# Side chains at a strand pairing: a minibinder for a monooxygenase

The target is an antibiotic biosynthesis monooxygenase from Hyphomicrobiales: MRPFAVAVRFVLHAGQSAEFEPLIRQQAAQSLAEPGCLVFEIWQDPTRADEIFLWEVYESPEAFETHLKSDHFQRFDASVGGLVRTKSVETWNTALSFDRPESSETPDSDRSLS

The starting binder has 82 residues: NGESLEEFTERVVRIIRERLSGLDLKVTSSITPSAIEIDVLNLKTGFRIHKTVYRENFTDEEIKELLEDVLEEVIRKFRESQ

This is the structural model for those sequences.
Amino acid sequence: MRPFAVAVRFVLHAGQSAEFEPLIRQQAAQSLAEPGCLVFEIWQDPTRADEIFLWEVYESPEAFETHLKSDHFQRFDASVGGLVRTKSVETWNTALSFDRPESSETPDSDRSLS
Amino acid sequence: NGESLEEFTERVVRIIRERLSGLDLKVTSSITPSAIEIDVLNLKTGFRIHKTVYRENFTDEEIKELLEDVLEEVIRKFRESQ
Repeated sequence: MRPFAVAVRFVLHAGQSAEFEPLIRQQAAQSLAEPGCLVFEIWQDPTRADEIFLWEVYESPEAFETHLKSDHFQRFDASVGGLVRTKSVETWNTALSFDRPESSETPDSDRSLS
Repeated sequence: NGESLEEFTERVVRIIRERLSGLDLKVTSSITPSAIEIDVLNLKTGFRIHKTVYRENFTDEEIKELLEDVLEEVIRKFRESQ
């Protein structure tokens, strides 16, 4: 596994976070259903209500490419164009440390959570 | 009526290359009906920023203003990443 991290920041048009939120929540759920998506978190600060930050980790750079080509991502990306002023994606290709599940002897029955 | 969005975007890319000339960067851009994208990769470190400016519901002048904000942020982020 070669963890590949992605930091995303959306700057929304003023007052659009309420409309954006259900779309990004659906996108997060669909992304986490991908075998190669390990982390997909949505963050917001109250003092910056029109910014949404995503922290994503994939098993590999190839897993991130698969995510970008997915139908659900392309539909999401197209649907938010009127709500978003700018989107910033920063990628990080080398993990100096990344915590793996310690319970390797038990089945990975809960893969849907990562 | 001065610069087209394409010409303006190309100028933004040139400014990025000039202002960050001390870094080994690959800078590319693309324009589609829905978005303008600028991708900047530090070839030595692998640090990458991909910026998307969405065109829906914006005039060309508004898009140029957003691209100026992108330019400033890209310059700052790459300087900070060193």

The site centers on the target's strand from Arg85 to Thr91, which pairs with the binder's third strand through backbone hydrogen bonds. Around it lie the target's helical residues Phe64, Glu65, Leu68, Asp77, Gly81 and Gly82, and its loop residues His13, Val84 and Asn93.

All structures and binding changes here are computed by a model that rates predicted interfaces, and none is measured. Each design makes substitutions in the running best binder, initially the starting sequence, and is compared with it.

## 1. F58Y

Phe58, in a binder loop, rests against the target's His13 and Arg85. What does adding a hydroxyl do?

The substitution is predicted to be harmless, and the starting design remains the running best. Tyr58 keeps the packing and hydrogen-bonds to His13, while the binder's Tyr54 loses its bond to the target's Asp77. Gain and loss may cancel.

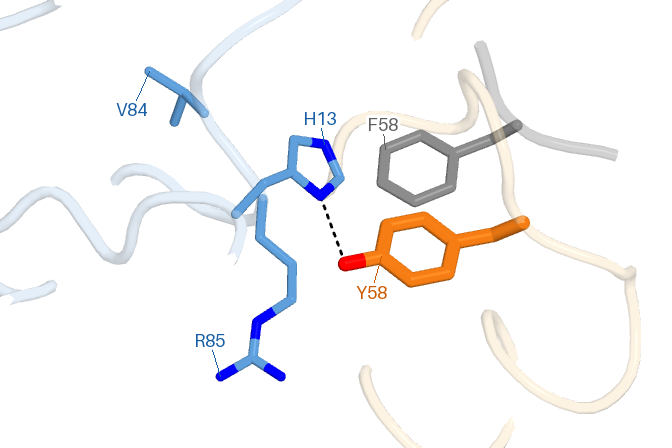
F58Y beside the target's His13, Val84 and Arg85, with the old side chain gray, the new one orange and target residues blue. These views use one predicted model apiece and draw its polar contacts as dashes; only those that persist from model to model count as bonds in the text.

## 2. T52V

Thr52, in the binder's third strand, shares a backbone hydrogen bond with the target's Lys87. How does a nonpolar residue of similar shape fare?

It comes out level in the prediction and is not kept. Val52 preserves the bond and adds packing against Lys87. Both residues are β-branched and suit strands, so the hydroxyl seems dispensable.

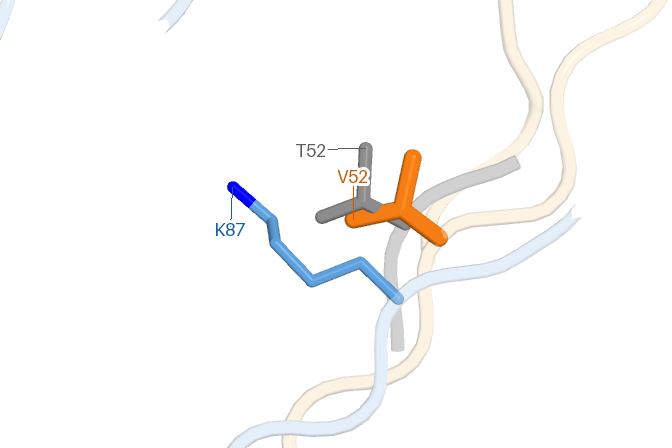
T52V with the target's Lys87.

## 3. V53A

The binder's neighboring Val53 only grazes the target's Arg85 and Thr86. What happens when it shrinks?

The calculation has no clear preference, so valine stays. Ala53 touches the same residues just as lightly, suggesting that valine's extra bulk contributes little to the interface.

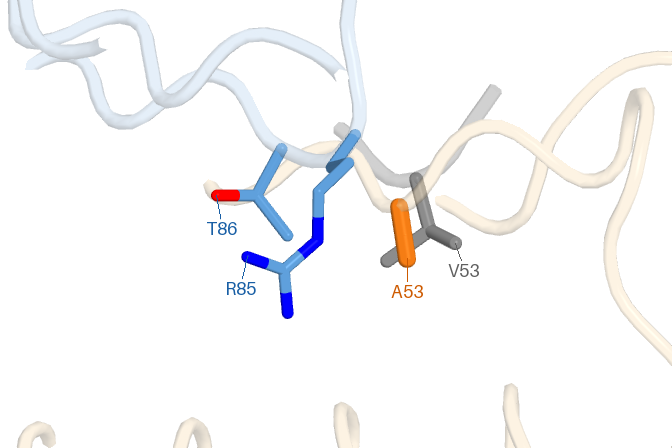
V53A near the target's Arg85 and Thr86.

## 4. Y54F/E73L

The binder's Tyr54 hydrogen-bonds to the target's Asp77 and packs against Gly81 and Val84. Glu73, in the binder's second helix, forms a salt bridge with the target's Arg9. What if both become nonpolar?

The pair is predicted to be harmful and is dropped. The model no longer places the binder with confidence. Neither new side chain can make its predecessor's polar contact, a plausible cause, but their effects cannot be separated. Design 1 also lost the Asp77 bond, without a net penalty.

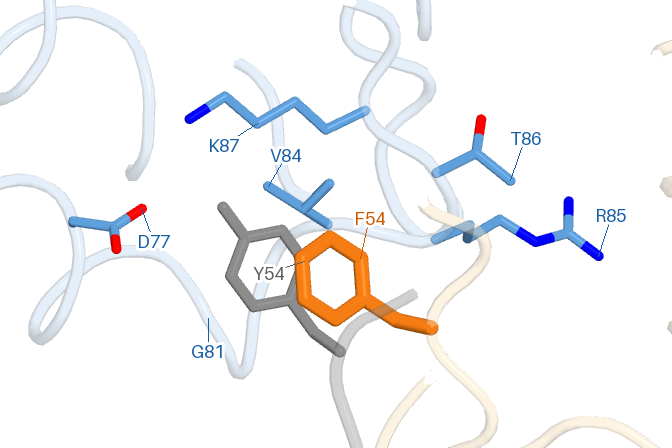
Y54F with the target's Asp77, Gly81, Val84, Arg85, Thr86 and Lys87.

## 5. V27I

Val27, in the binder's first strand, has no consistent contact with the target. Does an extra carbon matter?

The prediction is essentially unchanged, and the running best stands. Ile27 makes no regular contact either, as expected of a conservative change away from the interface.

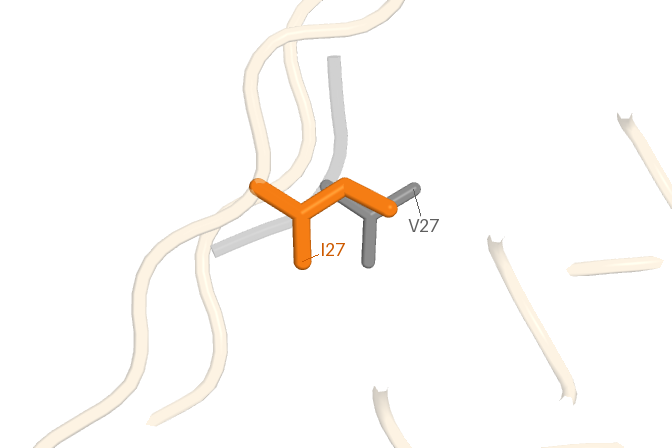
V27I, with no target residue close enough to draw.

## 6. F8V/F47Y

Phe8 sits in the binder's first helix, clear of the target. Phe47, in its third strand, lies against the target's Glu90 and Trp92. How do these substitutions fare together?

They come out ahead in the prediction, and both enter the running best. Tyr47 keeps the packing and hydrogen-bonds to Glu90, whose carboxylate is a natural partner for a hydroxyl. That is the visible gain, but neither substitution is tried alone, and Val8 could act indirectly through the fold.

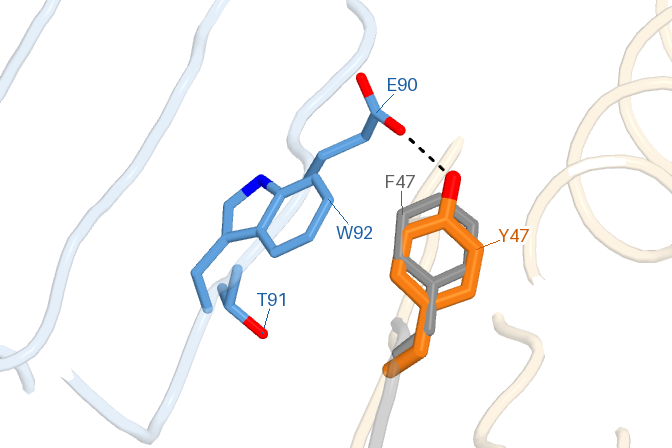
F47Y with the target's Glu90, Thr91 and Trp92.

## 7. H50M

The binder's His50 pairs with the target's Val89 through the backbone. What does a flexible, nonpolar side chain do here?

The calculation favors it by a large margin, and it joins the running best. Met50 keeps the backbone bond and now packs against Val89. Nearby, the binder's Gly46 and Arg48 gain backbone hydrogen bonds to the target's Thr91, and Arg48 forms a salt bridge with the target's Glu65. Methionine probably fits this hydrophobic spot better than a polar ring does, letting the strands settle together.

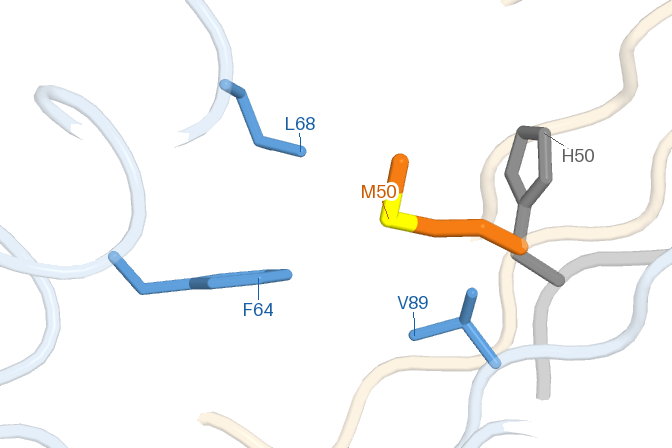
H50M with the target's Phe64, Leu68 and Val89.

## 8. K51Y

The binder's Lys51 both hydrogen-bonds to and packs against the target's Ser88. How does an aromatic ring compare?

Tyrosine comes out behind in the prediction and is discarded. It still packs against Ser88, and the binder's Ile49 gains contact with the target's Glu90, but the hydrogen bond is gone. The rigid ring probably cannot bring its hydroxyl to where Ser88 needs a partner.

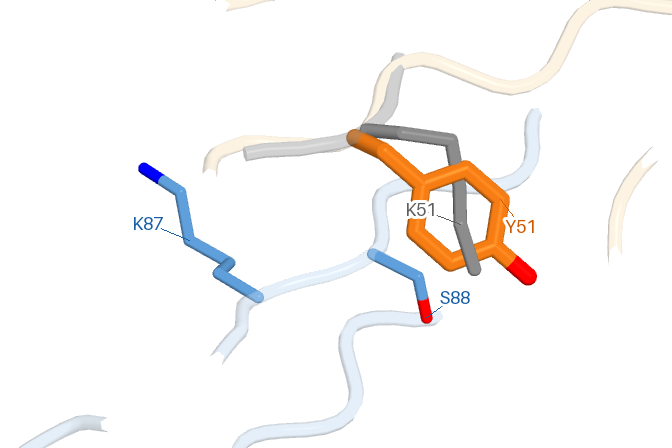
K51Y beside the target's Lys87 and Ser88.

## 9. I49G

In the running best, Ile49 just brushes the target's Val89 and Glu90. What follows from removing its side chain?

The substitution is predicted to be very harmful, so isoleucine stays. No reliable binding arrangement emerges. Such light contacts hardly explain so large a loss. More likely, glycine's flexibility and lack of packing destabilize the strand that must pair with the target.

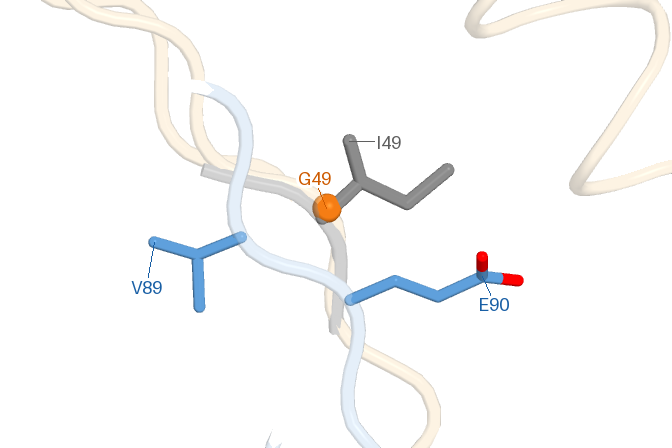
I49G laid onto the earlier design's pose, with the target's Val89 and Glu90.

## 10. N57Y

Asn57, in a binder loop, makes only glancing contact with the target's His13 and Gly82. What does a larger residue do?

This design ties in the prediction and is not carried forward. Tyr57 packs against Gly82, but that contact evidently adds little overall.

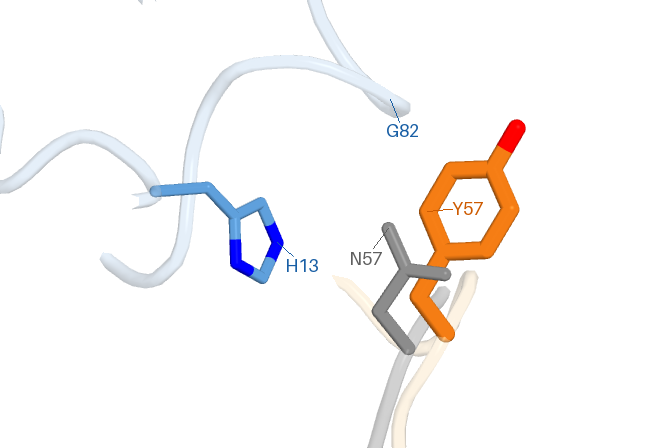
N57Y near the target's His13 and Gly82.

## 11. K51E

The binder's Lys51 still packs against the target's Ser88 and hydrogen-bonds to it. What if its charge is reversed?

The reversal is predicted to be helpful and becomes part of the running best. Glu51 keeps both interactions, and the binder's Ile49 packs against the target's Glu90. The disfavored Tyr51 design gained that packing too, so it is not sufficient. Charge may be the difference: the target's Lys87 is nearby, and its Arg9 lay close to Lys51 in the starting design. No salt bridge appears, however, so this remains an inference.

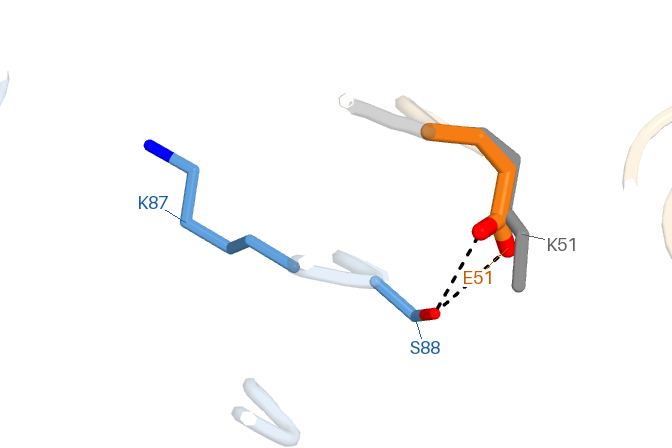
K51E beside the target's Lys87 and Ser88.

## 12. F58S

The binder's Phe58 still lies against the target's His13 and Arg85. How does a small polar residue fare?

Serine is favored by the calculation and is carried forward. It scarcely reaches His13, but packing appears elsewhere: the binder's Asn57, Leu66 and Lys77 meet the target's His13, Thr86 and Glu90, respectively. A ring at position 58, whether phenylalanine or tyrosine, may keep the surrounding surfaces from closing.

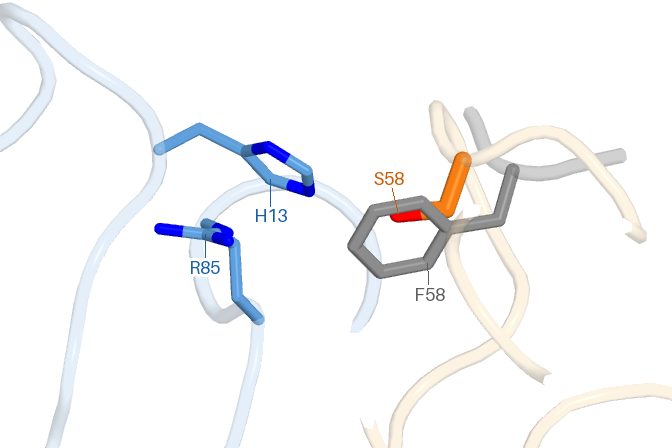
F58S with the target's His13 and Arg85.

## 13. S58H/E73D

The binder's Ser58 lightly touches the target's His13, and its Glu73 by now has no stable target contact. What comes of enlarging one and shortening the other?

The calculation disfavors the pair, and neither is kept. His58 packs against the target's His13 and Arg85, Asp73 makes no regular contact, and the binder's Lys77 loses its packing and salt bridge with the target's Glu90. This fits the idea that a ring at 58 gets in the way, but aspartate is also a poorer helix former and could disturb Lys77, one turn along.

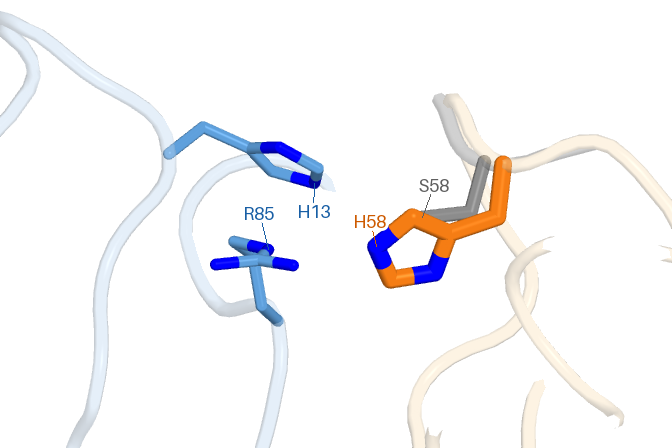
S58H with the target's His13 and Arg85.

## 14. V53S

The binder's Val53 remains in slight contact with the target's Arg85 and Thr86. What does serine do here?

It falls far behind in the prediction and is rejected, with no convincing placement of the binder. The contacts do not explain this. Alanine was tolerated, albeit in an earlier background, so polarity is a likelier cause than size, perhaps through the binder's own packing.

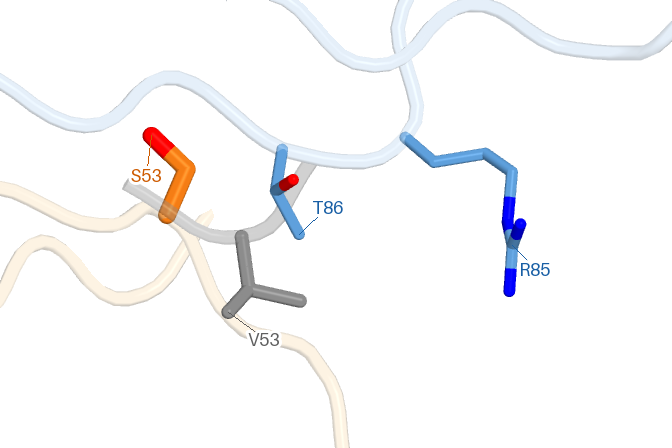
V53S laid onto the earlier design's pose, with the target's Arg85 and Thr86.

## 15. M50Y/T52D

The binder's Met50 and Thr52 pair with and pack against the target's Val89 and Lys87, respectively. How do a ring and an acid fare in their places?

Together they are predicted to be harmful, leaving the running best unchanged. Both keep those contacts, and Asp52 adds a salt bridge with Lys87. The binder's Tyr54 and Leu66 gain packing on the target's Arg85. At the strand's other end, though, the binder's Arg48 loses its salt bridge to the target's Glu65 and its packing on Thr91, and the binder's Lys77 stops packing on the target's Glu90. Tyrosine's bulk or aspartate's poor fit to strands could shift the pairing, and either might be responsible.

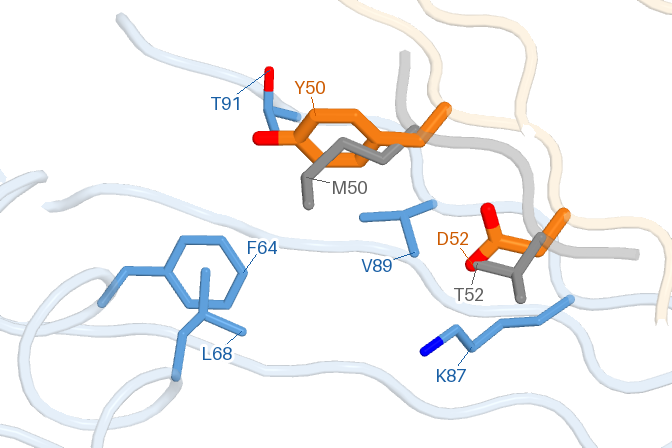
M50Y/T52D with the target's Phe64, Leu68, Lys87, Val89 and Thr91.

## 16. R48L/E56T

The binder's Arg48 forms a salt bridge with the target's Glu65, and packs against and makes backbone bonds with Thr91. Glu56, in a binder loop, has a backbone hydrogen bond with the target's His13 and lies against Gly81 and Gly82. What if both charges go?

The pair is predicted to be harmless but brings no gain, so it is not kept. Leu48 retains the Thr91 contacts without the salt bridge, and Thr56 keeps only the Gly82 packing. Backbone pairing appears to matter more here than these charges.

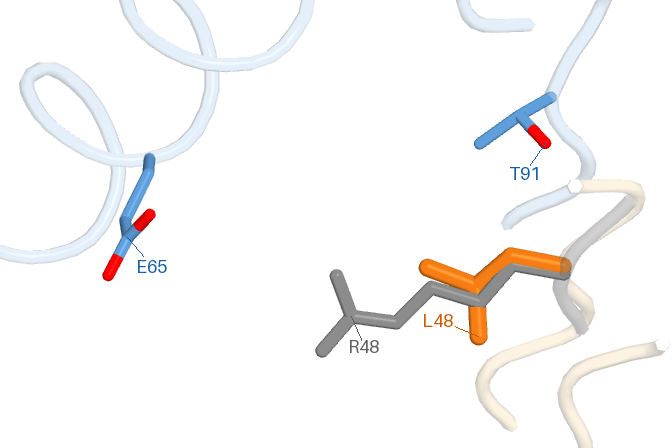
R48L with the target's Glu65 and Thr91.

## What this target wants

The best design overall is design 12, carrying F8V/F47Y/H50M/K51E/F58S. It comes out far ahead of the start in the prediction, with a confidently modelled interface.

Its sequence is: NGESLEEVTERVVRIIRERLSGLDLKVTSSITPSAIEIDVLNLKTGYRIMETVYRENSTDEEIKELLEDVLEEVIRKFRESQ

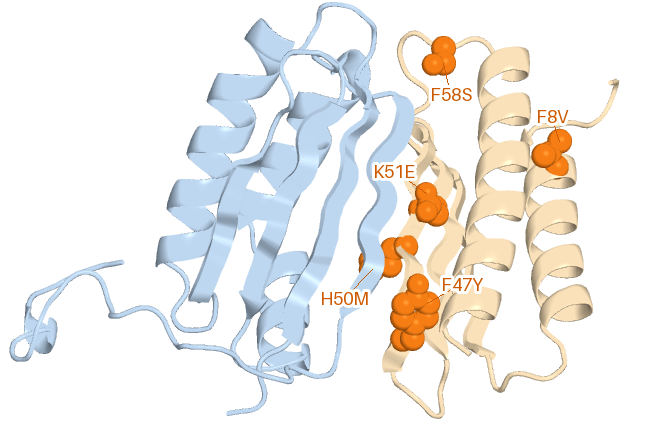
The final complex, with the target pale blue, the binder pale orange and side chains that differ from the start as orange spheres.

The predictions favor an intact binder strand whose positions 48, 50, 52 and 54 pair with the target's Thr91, Val89, Lys87 and Arg85. Along it they favor a flexible hydrophobic side chain at 50, the largest single gain, and an acidic hydrogen-bond partner for the target's Ser88 at 51. Beyond the strand, they prefer a small residue at 58.

With less certainty, since these were changed only in pairs, they support tyrosine at 47 facing the target's Glu90 and at 54 facing its Asp77. The binder's Leu66 and Lys77 add contacts with the target's Thr86 and Glu90, though neither was varied.

The predictions argue against glycine at 49, serine at 53, and aromatic rings at 51 and 58. Residues that hardly touch the target may still hold the binding strand in shape, and an added hydrogen bond or salt bridge should be weighed against what is lost elsewhere.